Side-chain replacements in a minibinder against an ACT domain-containing protein

The binder covered one face of a helix and the neighbouring edge of a β-sheet on its target, an ACT domain-containing protein from a Gemmatimonadota bacterium. No binder described here was made or assayed; all structures and binding effects are predictions.

Target sequence: MIARYRLSALMENSSALLLRFFACLVRHRIEILGIACTNPAGSPVYEMELSVRADADHVRRAVKQIGAFVGVVEIDYRMEEDDAPQVPSSRGGS

Starting binder, 94 residues: NIKKSMKRARKKAEKTLDKLIKKNPSLKDEKDEILEAVDAVIEDLEEAEAAEEAEEDEEEIDDLEYYLIKTLKLVAKFILALKNEKAIYLDIPQ

Folding the sequences together gives this model.
């Protein structure tokens, strides 16, 4: 199922790691819609947030692979609200 | 011959980077680091394809050259944005 996701990553300030990061996304056919990146003062890491559109399994595999790269501190993803069905928070008595 | 395809893709990546540097001379200082990163990505692709043959979930990229060039252009755009600011926001129209 193709949906929109938000990826959040902390990774070292390295051109090689950055290229590996984007190469992994492209290889898994993840369409990048937007990129936000900051380099907090005094930090050797980038804070990355991406808005993407992709198949759920492709995002899962890419995030798993990126999380194993040396220099990636953390990476996580979540489905964007716009493309997800409204999930009922509870159905009586739970 | 995968080895010949990778040598061809590497040459095309360097030519592409030289064109990008002509358009954006501030990339000139990054040339050697970016090319080293390209070499690292090519090595990663060789290892990933060998390791992932057993998992047939991942879709194979039909043209290594196209994939590498697309990734290189994205990274160059990203590095250029970061040279000018400590925070960037890029919308990728598609």

In the starting model, the binder's second and third helices lay against the target helix around Leu19 and Phe22, and a short binder strand paired with the target strand containing Ile35 and Cys37. Each round began from the best design so far, and replacements were carried forward only where stated.

Round 1 introduced E52Y at a binder loop glutamate that had no lasting contact with the target. The swap was predicted to leave an about equally good binder. Tyr52 also found no partner, which probably explains the indifference.

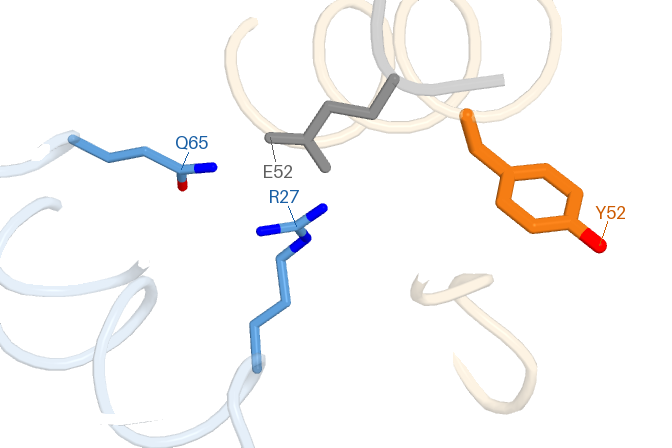
E52Y near target Arg27 and Gln65, with the old side chain in gray, the new one in orange and target residues in blue. These views use one predicted model apiece and draw its polar contacts as dashes; the discussion ignores those that don't recur across predictions.

Round 2 made V75T in the third helix, where valine rested against target Leu19 and Phe22. The replacement strengthened the modelled interaction and was kept. Thr75 lay against target Leu18 and Leu19, while binder Glu33 gained a hydrogen bond to the backbone of target Ala16. Threonine is close to valine in shape, so a small adjustment in seating may have been responsible.

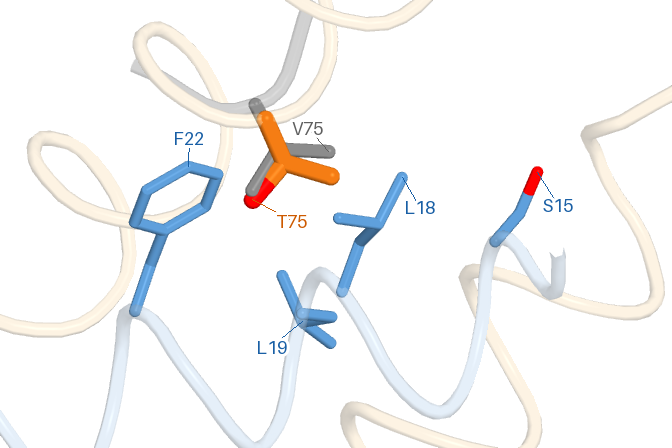
V75T with target Ser15, Leu18, Leu19 and Phe22.

Round 3 tried L45V, shortening a second-helix leucine that leaned on target Arg27. Compared with the best design so far, the variant showed essentially no change in predicted affinity. Val45 no longer reached the arginine, suggesting that this contact contributed little.

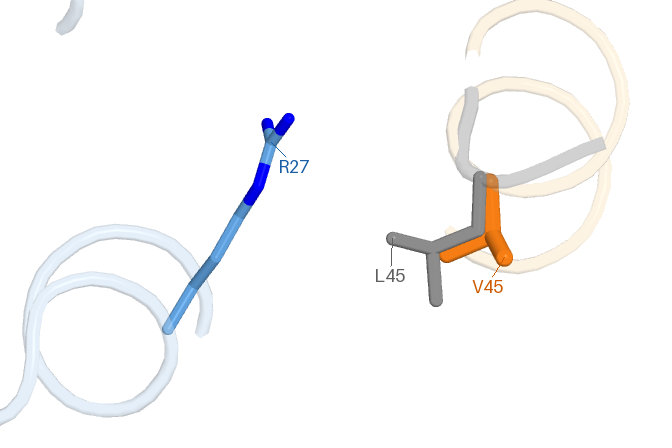
L45V beside target Arg27.

Round 4 brought K86G to the loop before the binder strand, where the lysine had a backbone hydrogen bond with target Asn39. In this binder, the replacement boosted computed binding and was retained. Gly86 made no persistent contact in that model, so contacts did not explain the gain. Glycine's backbone freedom may have eased the turn into the strand.

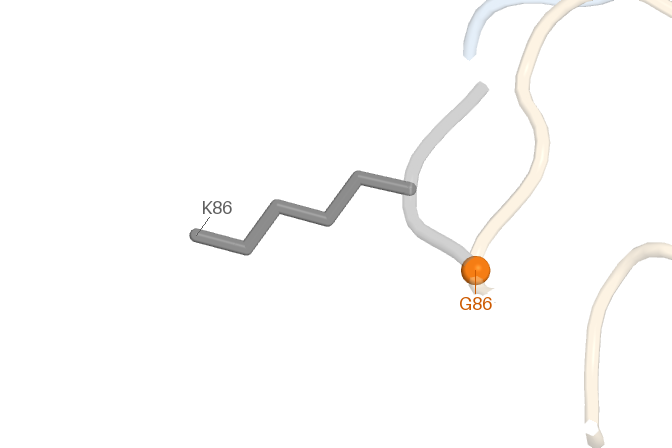
K86G, with the old binder superimposed on the new pose and no target residue near enough to draw.

Round 5 examined Y67I in the third helix, where tyrosine hydrogen-bonded to the backbone of target Ala23 and touched Ala23, Val26 and Arg27. The predicted outcome was a wash. Ile67 kept the contacts with Val26 and Arg27, so the ring and its hydrogen bond appeared dispensable.

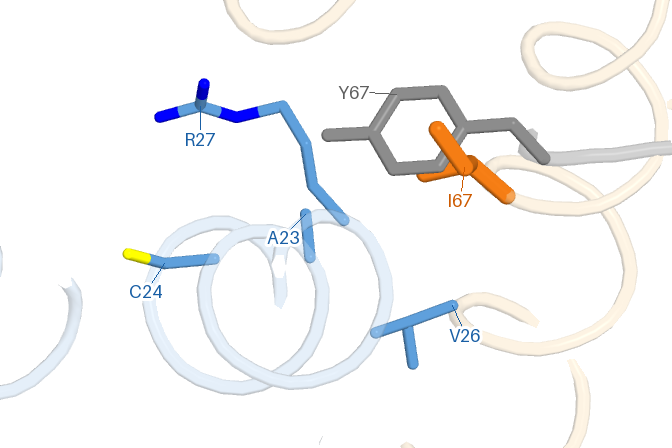
Y67I with target Ala23, Cys24, Val26 and Arg27.

Round 6 combined E33I+E58P. Binder Glu33, in the second helix, hydrogen-bonded to target Ser14 and the backbone of Ser15 and Ala16. The loop residue Glu58 formed a salt bridge with target Arg27 and a hydrogen bond with Gln65. Swapping in the pair gave a weaker binder in the prediction. Ile33 only grazed Ser15 and Ala16, and Pro58 made no regular contact. A carboxylate suits the exposed backbone NH groups at the start of a helix, but either lost glutamate could have mattered.

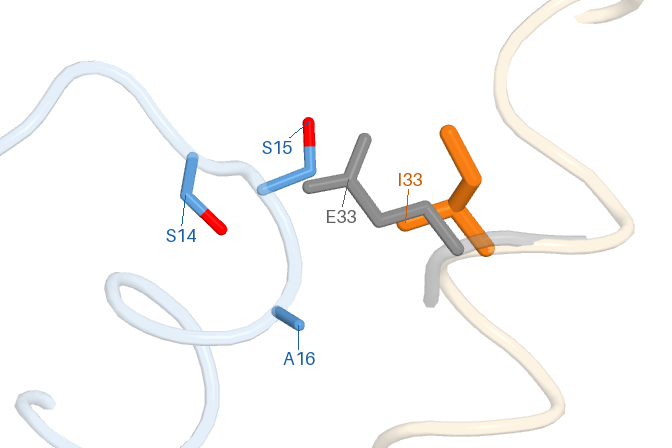
E33I with target Ser14, Ser15 and Ala16.

Round 7 paired F78V+I92L. Binder Phe78 reached from the third helix to target Leu18, Phe22, Ile35, Cys37 and Met48. Ile92, just past the strand, touched target Ile32 and Ile35 and had a backbone hydrogen bond with Leu33. The pair strengthened the computed interaction and was adopted. Val78 touched only Leu18 and Phe22, while Leu92 kept the hydrogen bond and lay against Ile32 and Leu33. The smaller valine may have relieved crowding between the target's helix and sheet, although neither replacement was tested alone.

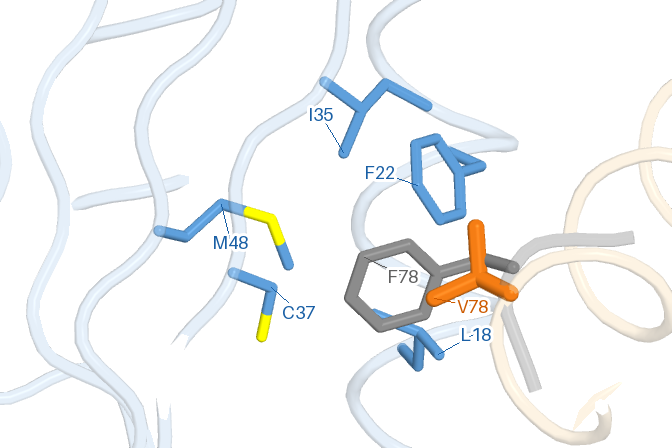
F78V with target Leu18, Phe22, Ile35, Cys37 and Met48.

Round 8 placed I79K in the third helix, where isoleucine touched target Ser15. Relative to the best design so far, the variant showed a large loss of predicted affinity. Lys79 hydrogen-bonded to target Asn13 and lay against Ser15 and Leu18. The new bond probably failed to repay the cost of holding a charge beside the nonpolar Leu18.

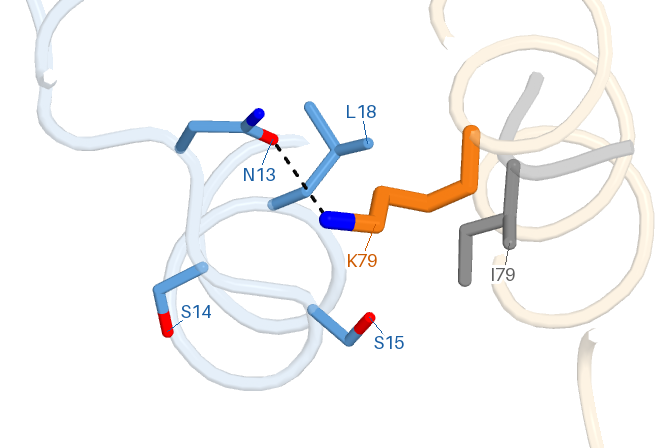
I79K with target Asn13, Ser14, Ser15 and Leu18.

Round 9 joined I79L+I88F. Binder Ile79 touched target Ser15, and the strand residue Ile88 met target Cys37 through both side-chain contact and a backbone hydrogen bond. These replacements did not appreciably alter modelled binding. Leu79 added a contact with target Leu18 and Phe88 preserved those with Cys37, while binder Asp44 lost its salt bridge to target Arg20. Both positions stayed hydrophobic, which may explain the tolerance.

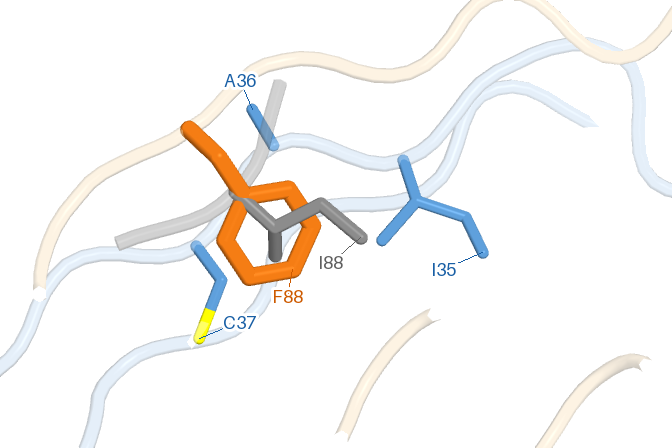
I88F with target Ile35, Ala36 and Cys37.

Round 10 made A37G+I88F. Binder Ala37, in the second helix, sat against target Ala16 and Leu19, and Ile88 again lay on Cys37. The predicted outcome was a gain, and both were carried forward. Gly37 merely brushed its neighbours, while Phe88 kept the backbone bond and touched Ile35 as well as Cys37. Removing the methyl group may have let the ring settle differently, but the credit could not be divided.

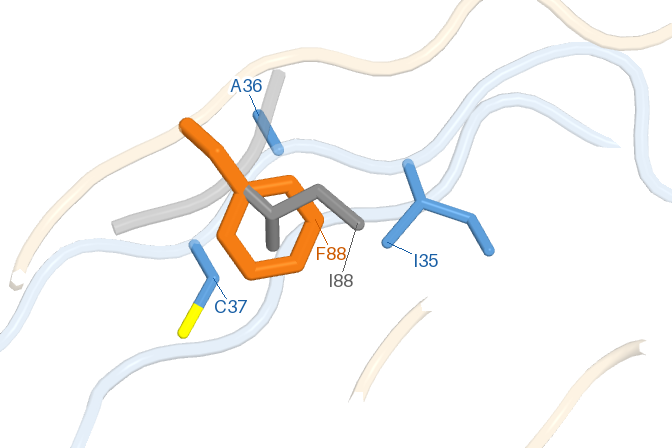
I88F beside target Ile35, Ala36 and Cys37.

Round 11 introduced D57L+E58Q in the loop between the second and third helices. Away from the main site, binder Asp57 touched target Arg61 and Glu58 hydrogen-bonded to target Gln65. The swap was predicted to leave a much weaker binder. Neither new residue engaged the target, and binder Tyr67 lost its hold on target Ala23. Removing negative charge near the target's arginines was a plausible cause.

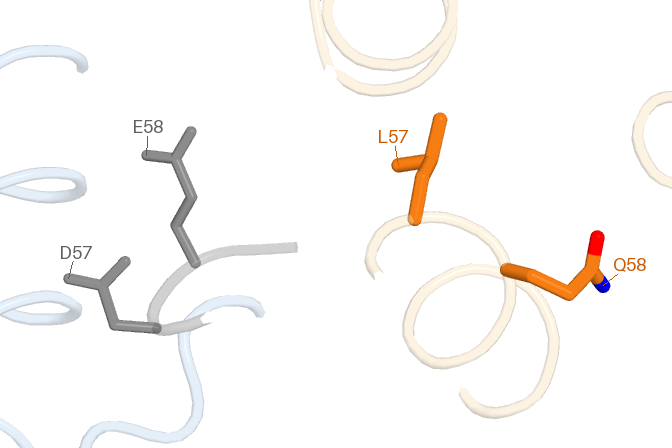
D57L+E58Q, with the old binder superimposed on the new pose and no target residue near enough to draw.

Round 12 tried E33N+T75M. Binder Glu33 hydrogen-bonded to target Ser14 and the Ser15 backbone, and Thr75 touched Leu18 and Leu19. The pair greatly weakened the modelled interaction. Asn33 made only glancing contact with Ser15 and Ala16, whereas Met75 extended to Ser15 as well as both leucines. Asparagine may have been too short to cap the target helix, or methionine too long for its space.

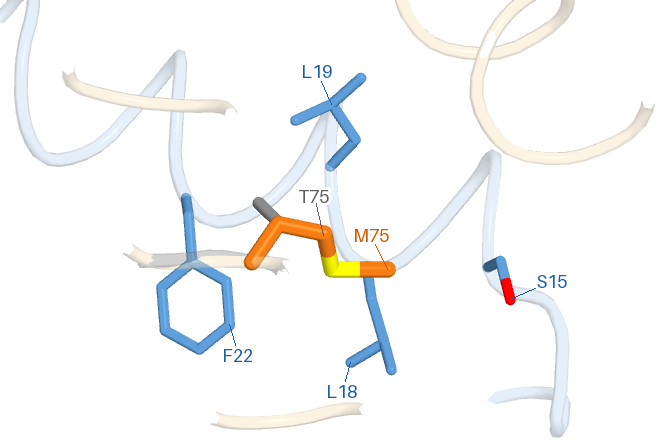
T75M with target Ser15, Leu18, Leu19 and Phe22.

Round 13 examined L82N late in the third helix, where leucine rested on target Cys37 and Tyr46. Against the best design so far, the variant showed a gain in predicted affinity and was kept. Asn82 hydrogen-bonded to both the backbone and side chain of target Asn39. At this edge of the site, a matched amide apparently offered more than hydrophobic contact.

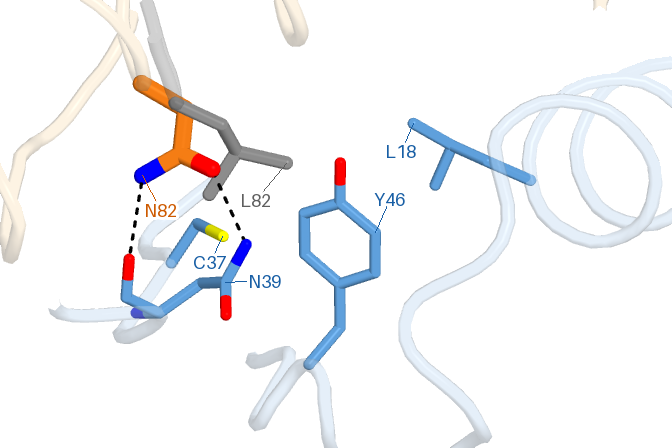
L82N with target Leu18, Cys37, Asn39 and Tyr46.

Round 14 combined Y67I+L90I. Binder Tyr67 had its earlier contacts with target Ala23, Val26 and Arg27, and the strand residue Leu90 had a backbone hydrogen bond with target Ile35. The pair left computed binding about the same. Ile67 touched Ala23 and Arg27, and Ile90 kept the strand pairing, consistent with both positions accepting another hydrophobic residue.

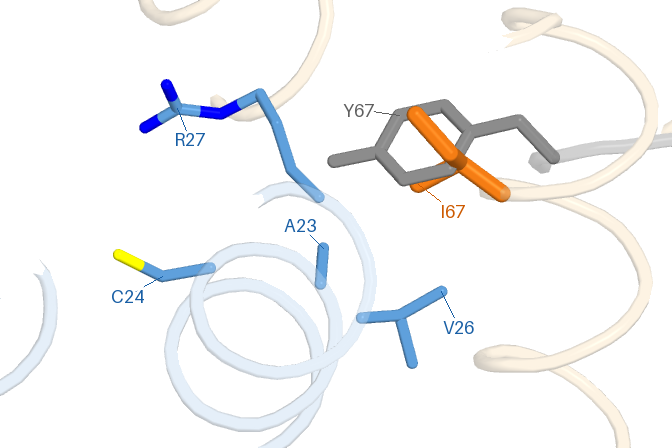
Y67I beside target Ala23, Cys24, Val26 and Arg27.

Round 15 paired E58L+L90T. Binder Glu58 by then had no regular target contact, and Leu90 paired with target Ile35 through its backbone. The predicted outcome was a large loss. Leu58 remained unengaged and Thr90 kept the pairing, but binder Asn82 lost its bond to the backbone of target Asn39. Direct contacts explained little; the lost loop charge or the more polar strand may have been responsible.

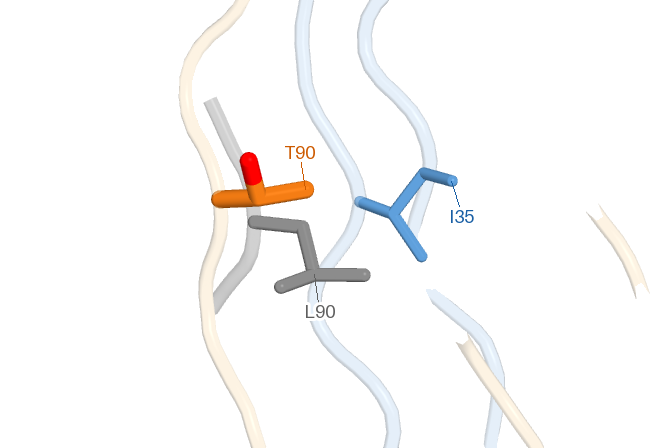
L90T beside target Ile35.

Round 16 made E30F in the second helix, where glutamate hydrogen-bonded to target Ser15. The swap was predicted to give a far weaker binder. Phe30 scarcely reached the serine, and binder Asn82 lost a hydrogen bond to target Asn39. The ring could not replace the carboxylate as an acceptor, which suggested that this polar anchor mattered.

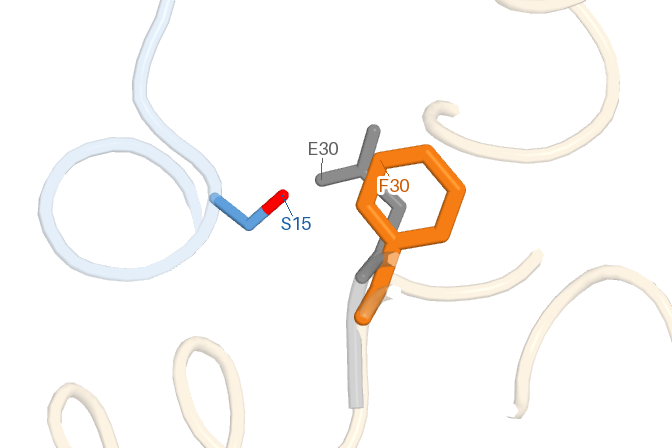
E30F beside target Ser15.

Round 17 introduced K70E at a third-helix lysine that touched target Val26. The replacement left the modelled interaction essentially alone. Glu70 gave up that contact, so neither the contact nor the sign of the charge seemed important here.

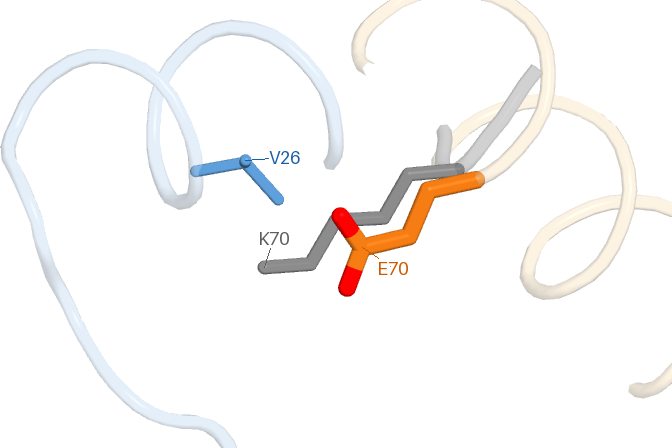
K70E beside target Val26.

Round 18 tried V78R, where valine lay against target Leu18 and Phe22. Compared with the best design so far, the variant showed a large drop in predicted affinity. Arg78 reached further, to target Cys37, Tyr46 and Met48, and binder Asn82 switched from target Asn39 to Tyr46. Despite the wider contact, a bulky charged group probably fitted this nonpolar pocket poorly.

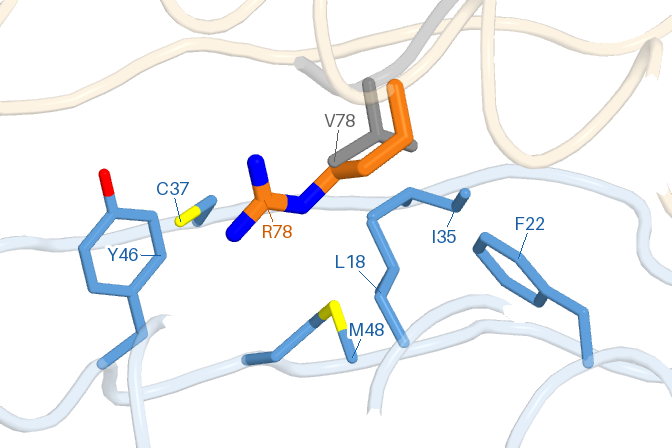
V78R with target Leu18, Phe22, Ile35, Cys37, Tyr46 and Met48.

Round 19 combined T71G+N82L. Binder Thr71, in the third helix, touched target Leu19, Phe22 and Ala23, while Asn82 hydrogen-bonded to Asn39. The pair reduced computed binding. Gly71 left its neighbours almost uncovered, and Leu82 touched Cys37, Asn39 and Tyr46 without hydrogen bonds. The loss agreed with the preference for asparagine in round 13, though glycine may also have left a gap or loosened the helix.

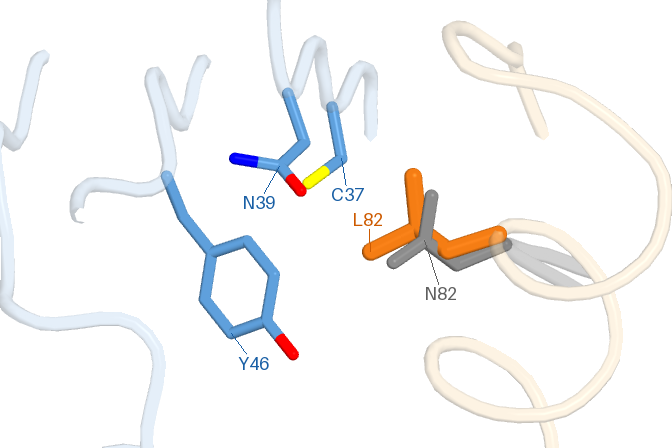
N82L with target Cys37, Asn39 and Tyr46.

The best design overall came from round 13 and carried A37G+V75T+F78V+L82N+K86G+F88's parent replacement I88F, together with I92L. It was predicted to bind far better than the starting design, and its interface was modelled with confidence.

Final binder: NIKKSMKRARKKAEKTLDKLIKKNPSLKDEKDEILEGVDAVIEDLEEAEAAEEAEEDEEEIDDLEYYLIKTLKLTAKVILANKNEGAFYLDLPQ

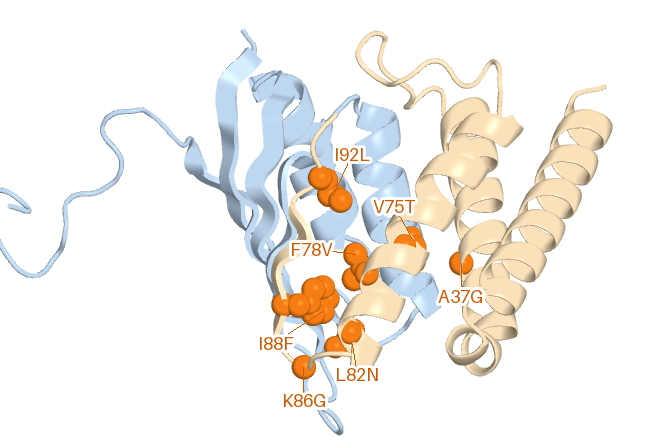
The final complex, with the target in pale blue, the binder in pale orange and side chains that differ from the start as orange spheres.

Overall, the predictions favored compact, uncharged side chains over target Leu18, Leu19, Phe22 and Ala23, supplied by binder Val38, Val41, Thr71, Leu74, Thr75 and Val78. They favored polar partners at the edges: binder Glu30 and Glu33 at target Ser14 and Ser15, and binder Asn82 at target Asn39. The final model also held a salt bridge from binder Asp44 to target Arg20. Binder Phe88, Leu90 and Leu92 paired through their backbones with target Cys37, Ile35 and Leu33, aided by Gly86, whose backbone bonded to Asn39 in that model. Binder positions 45, 52, 67 and 70 tolerated the replacements tried.

The predictions argued against positive charge at binder positions 78 and 79, even when it added contacts, and against an aromatic ring in place of Glu30. They also disfavored removing Glu33 or the acidic residues at 57 and 58, and introducing Gly71, Met75 or Thr90, although each of these was tested only alongside another replacement.